# Shaping a minibinder for a U-box protein

The target is a U-box domain-containing protein from the alga Emiliania huxleyi, or possibly one domain of it. Its site combines loops and short helices, with hydrophobic side chains flanked by charged ones.

Target sequence: MLEDEARRGADEASGSAPQGAPQPPEPAAESEVPPELLCPLSFDVMTDPVICASGQTYERSAIEKWFAMGKRTDPMSGSVLESTFLVPNVALRSMCRRYEQKDS

Starting binder, 85 residues: MLKELIEAVKEGKLGDAEAVTEVVKQIIEAVKTKDPELAAVLKEYKDDVKEILKSSEGMRAGRKLLKENPEVSGIDIYYFLDDLD

All structures and binding outcomes here are computed, not measured. Mutations always belong to the binder, and each candidate is made from, and compared with, the best design so far.

## R63→K/I75→Y

Problem: R63 in helix 4 touches target F43 and forms a salt bridge with target D44. I75 in helix 5 rests against the target's L41, A62, K65 and M69. What do lysine and tyrosine do here?

Solution: The pair is predicted to be harmful. K63 keeps the bridge but trades target F43 for L38. Y75 makes a backbone hydrogen bond with target L41 and reaches W66, but stops packing against L41 and A62. Binder M59 also leaves target P35. Lost nonpolar packing may explain the decline.

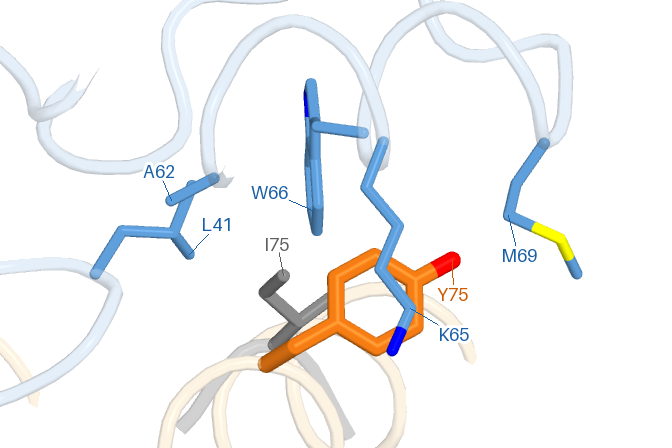
I75→Y beside target L41, A62, K65, W66 and M69, with the old side chain gray, the new one orange and target residues blue. Dashes in these pictures mark polar contacts in a single prediction; the text goes by what most predictions agree on, which may be fewer bonds.

## E57→Y/G62→A/L81→I

Problem: G62 in helix 4 only grazes target F43, while E57 and L81 make no lasting contact. How does this candidate compare?

Solution: It draws level in silico and is not kept. Binder A62 sets its methyl group against target F43, while Y57 and I81 stay unengaged. Binder R60 gains target V33 and P35, but binder Y78 loses target M76.

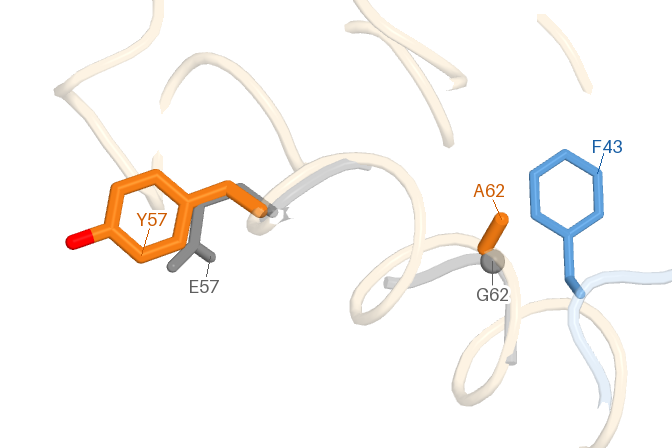
G62→A and E57→Y, with target F43.

## V9→A/G62→A

Problem: The glycine next to target F43 again becomes alanine, as does V9, which sits in helix 1 without steady target contact. What follows?

Solution: The mutations are predicted to be harmless, with no gain. Binder A62 again meets target F43, but the R63 bridge to target D44 and the Y78 contact with target M76 disappear, perhaps offsetting it.

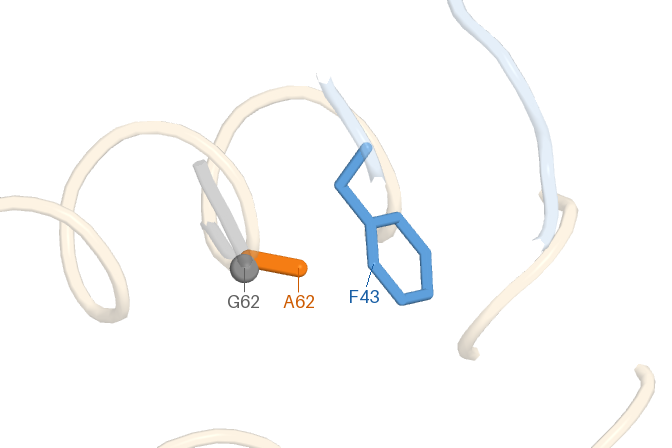
G62→A with target F43.

## R63→I/I75→W

Problem: R63 gives up the charge that pairs with target D44, and I75, against the target's L41, A62, K65 and M69, becomes much larger. Is this tolerated?

Solution: Yes, the computed result is unchanged. I63 lies against target L38 and F43. W75 retains the isoleucine's partners, adds target W66 and hydrogen-bonds to the backbone of target L41 and A62. Bulk alone therefore seems an unlikely explanation for the earlier tyrosine candidate's decline.

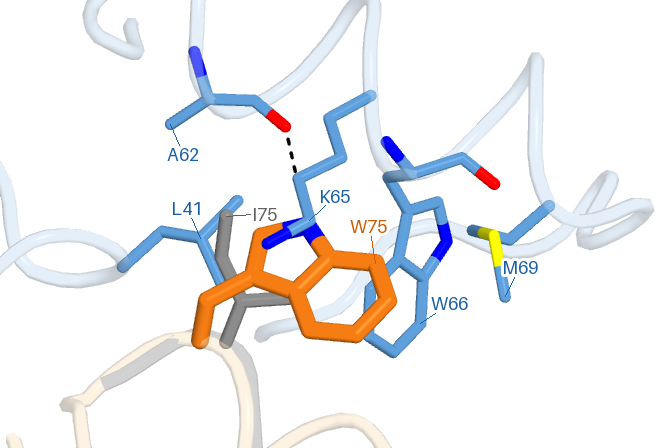
I75→W among target L41, A62, K65, W66 and M69.

## L53→F/Y79→K/D83→Y

Problem: L53 in helix 3 touches target F43. In helix 5, Y79 lies against target M69 and K71, and D83 brushes that lysine. What happens when all three change?

Solution: The set is predicted to be harmless. F53 still meets target F43, K79 holds only target M69, and Y83 finds no partner. Binder D82 also loses packing, so the contacts do not explain the tie.

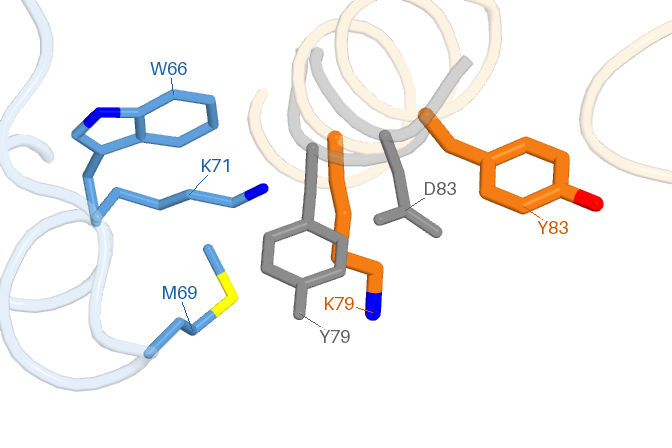
Y79→K and D83→Y, with target W66, M69 and K71.

## G62→Q/K64→D/D83→A

Problem: G62 and D83 lightly touch target F43 and K71, respectively, and K64 in helix 4 has no steady partner. How much do such peripheral contacts matter?

Solution: This candidate underperforms badly in silico, and no reliable bound arrangement emerges. Glutamine might crowd target F43, or aspartate might be unwelcome near the target's acidic residues, but the cause cannot be isolated.

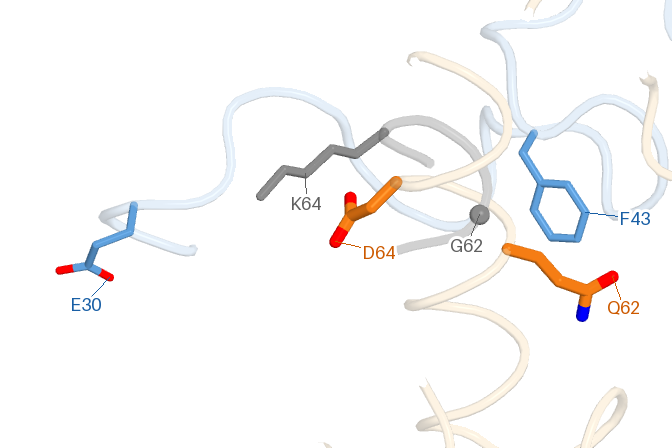
G62→Q and K64→D, with target E30 and F43.

## K64→M/L66→M/Y78→K

Problem: K64 is unengaged and L66 touches target F43. Y78 in helix 5 contacts the target's L41, F43, W66, P75 and M76 and hydrogen-bonds to its P40 backbone. How do the replacements fare?

Solution: Together they are predicted to be harmful. Both methionines behave like their predecessors. K78 keeps the hydrogen bond but loses target F43, P75 and M76, and binder K50 releases target P75. A slender, charged chain probably covers this hydrophobic patch less well than a ring.

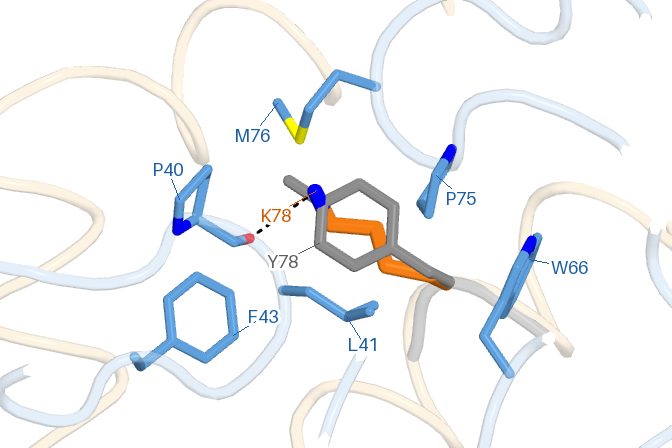
Y78→K among target P40, L41, F43, W66, P75 and M76.

## K54→V/G58→A

Problem: K54 in helix 3 leans on target M76, and G58 in helix 4 skims target F43. Do small nonpolar side chains make a difference?

Solution: Predicted binding holds steady. V54 still touches target M76, suggesting that this contact needs no charge, and A58 remains marginal.

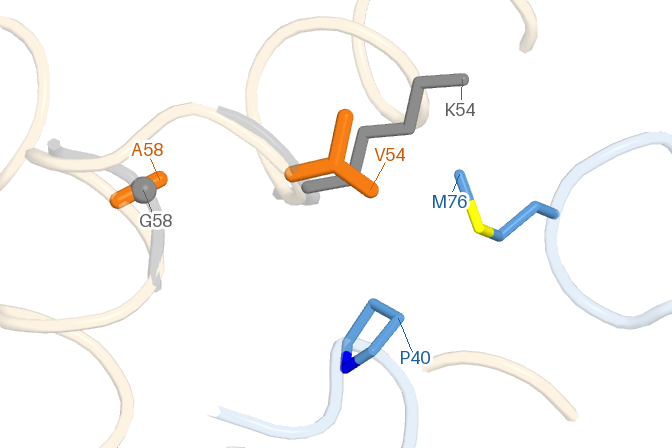
K54→V and G58→A, with target P40 and M76.

## S56→P/Y79→F

Problem: S56, at the start of helix 4, touches target P35, and Y79 touches target M69 and K71. What does removing both hydroxyl groups do?

Solution: It is predicted to be harmless. P56 keeps its contact, and proline often suits a helix's first turn. F79 retains both partners and adds target W66, so the hydroxyl appears dispensable.

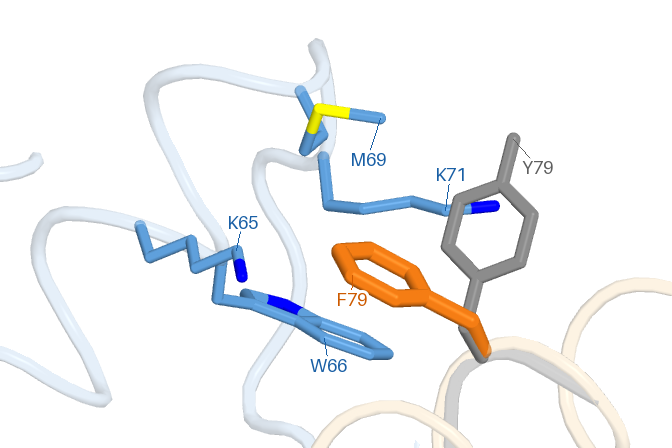
Y79→F with target K65, W66, M69 and K71, the old binder laid onto the new pose.

## R60→Y/R63→T

Problem: In helix 4, R60 grazes target S31 and P35, while R63 engages target F43 and D44. What comes of replacing both arginines?

Solution: The candidate ties in silico. Y60 packs against target V33 and L38 and hydrogen-bonds to the V33 backbone. T63 bonds to the backbone of target F43 but forfeits the salt bridge. Gains and losses may cancel.

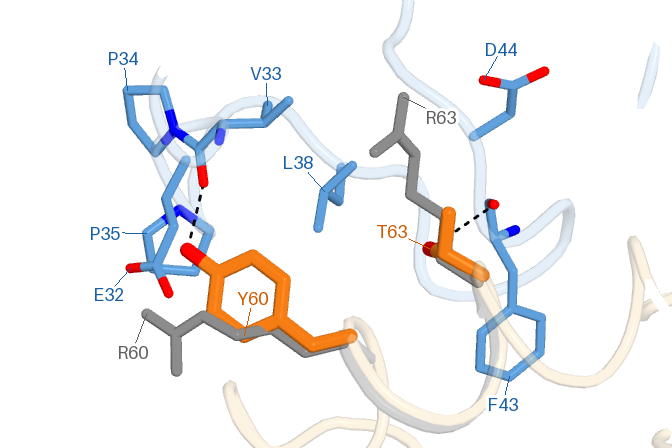
R60→Y and R63→T, with target V33, P35, L38, F43 and D44.

## K50→R/K64→R/F80→Y

Problem: K50 in helix 3 hydrogen-bonds to the backbone of target P75, while K64 and F80 lack steady contacts. Do conservative swaps matter?

Solution: These are predicted to be harmless. R50 keeps the bond and reaches target S77, while R64 and Y80 remain unengaged. The starting binder is still the best design so far.

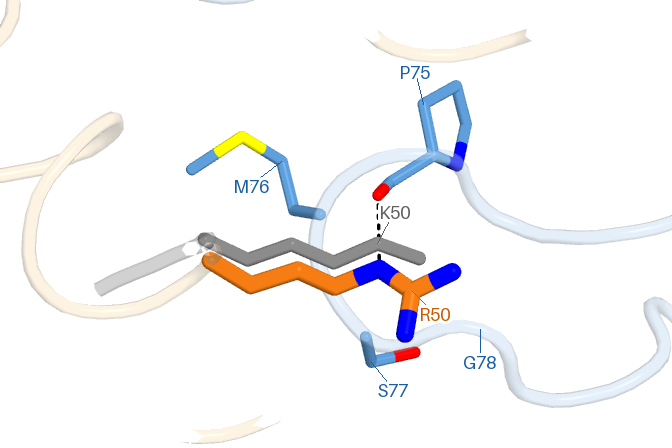
K50→R beside target P75, M76, S77 and G78.

## R60→Y/G62→A/I75→V

Problem: R60 sits loosely by target S31 and P35, and G62 by target F43. I75 contacts the target's L41, A62, K65 and M69. How does this combination perform?

Solution: It outperforms the starting binder in silico, and all three mutations are carried forward. Y60 hydrogen-bonds to the backbone of target V33 and touches L38, binder A62 meets target F43, and V75 exchanges target M69 for W66. The first two also appear in tied candidates, so the gain may come from valine or from the combination.

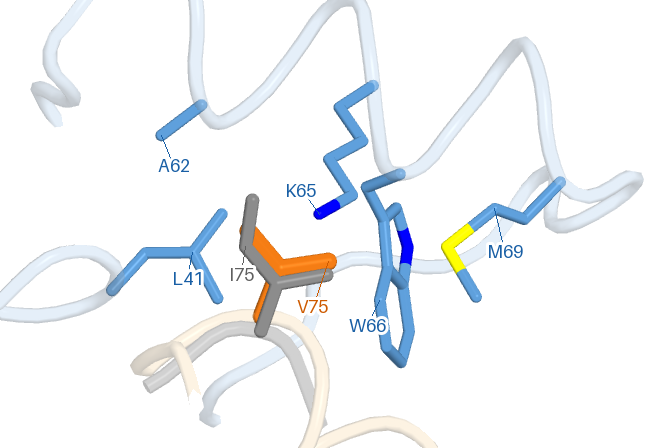
I75→V among target L41, A62, K65, W66 and M69.

## K64→R/D83→E

Problem: In the best design so far, neither K64 nor D83 touches the target steadily. What does lengthening both, with charges preserved, achieve?

Solution: The pair is predicted to be helpful and is kept. R64 stays unengaged, but E83 forms a salt bridge with target K71. Glutamate's extra reach is the likelier cause, though it is not tested alone.

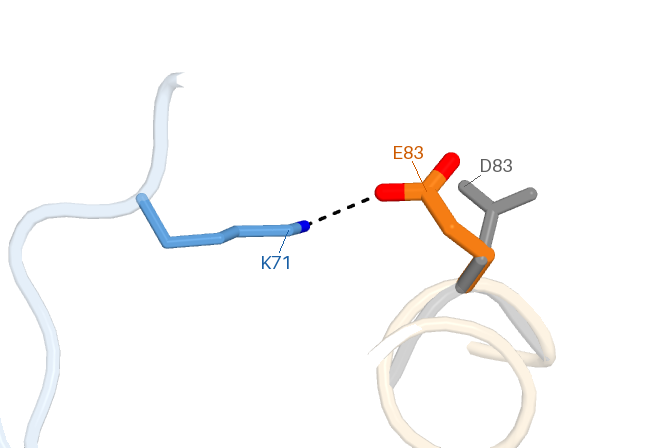
D83→E with target K71, the old binder laid onto the new pose.

## G15→A/A62→E/Y78→H

Problem: G15 lies in a loop without target contact, binder A62 touches target F43, and Y78 spans the target's L41, F43, W66, P75 and M76. What is the effect?

Solution: The set is predicted to be very harmful. A15 stays unengaged, and E62 puts a charge against hydrophobic target F43. H78 bonds to the backbone of target P40 but loses P75 and M76. Either change could be responsible, and both echo earlier declines with polar replacements at these positions.

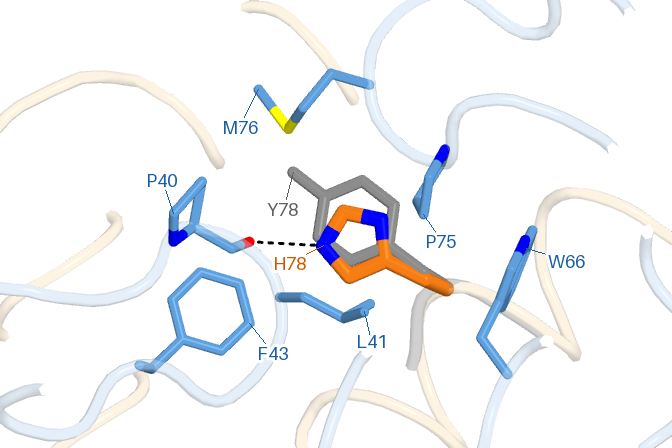
Y78→H among target P40, L41, F43, W66, P75 and M76.

## K25→R/K50→R/S56→K

Problem: K25 in helix 2 has no target partner, K50 bonds to the backbone of target P75, and S56 touches target P35. Does the candidate move ahead or fall behind?

Solution: It does neither in silico and is set aside. R25 stays unengaged, R50 adds a bond to the backbone of target M76, and K56 keeps target P35, though binder M59 loses it. Extra hydrogen bonds need not bring a gain.

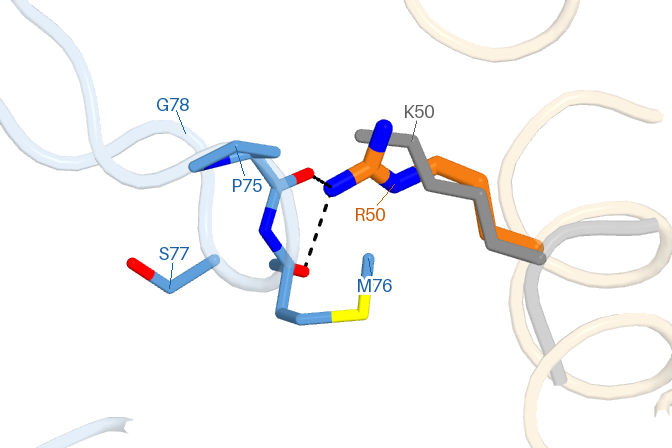
K50→R with target P75, M76, S77 and G78.

## Y60→Q/D82→R

Problem: Y60 lies against target V33 and L38, bonding to the V33 backbone. D82 in helix 5 touches target W66 and pairs with K71. How do glutamine and a charge reversal fare?

Solution: The candidate underperforms in silico. Q60 keeps the hydrogen bond but not the packing. R82 loses the salt bridge and bonds to the backbone of target P75 and M76, while binder K50 loses its P75 bond. These losses probably outweigh the new bonds.

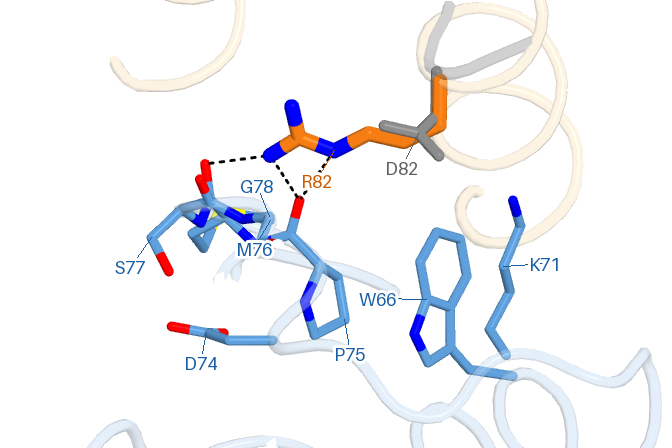
D82→R with target W66, K71, P75 and M76, the old binder laid onto the new pose.

## What the target wants

The best design overall carries R60→Y/G62→A/K64→R/I75→V/D83→E. It far outperforms the starting binder in silico, with a confidently predicted interface.

Final sequence: MLKELIEAVKEGKLGDAEAVTEVVKQIIEAVKTKDPELAAVLKEYKDDVKEILKSSEGMYAARRLLKENPEVSGVDIYYFLDELD

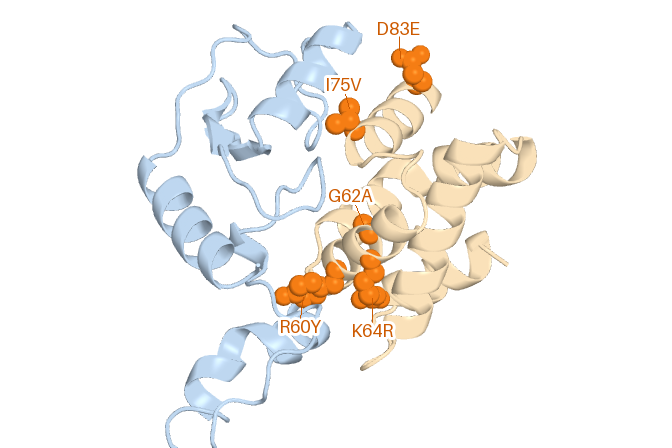
The final complex, with the target pale blue, the binder pale orange and side chains that differ from the start as orange spheres.

The predictions favor hydrophobic cover for target F43, supplied by binder L53, M59, A62, L66 and Y78. They favor tyrosine at binder position 78, spanning the patch from target L41 to M76, and tyrosine at 60, against target V33 and L38. Valine suits binder position 75, beside target L41 and W66, although tryptophan is tolerated.

At the rim, they favor acidic binder residues facing the target's lysines: D82 and E83 at K71, and D76 at K65. Binder positions 50, 54, 56 and 79 accept substitutions, and the R63 bridge to target D44 appears replaceable.

The changes to avoid, each seen only alongside other mutations, are long polar side chains at binder position 62, lysine or histidine at 78, and a positive charge at 82. Losing the positive charge at 64 also accompanies predicted declines, though the contacts do not show why.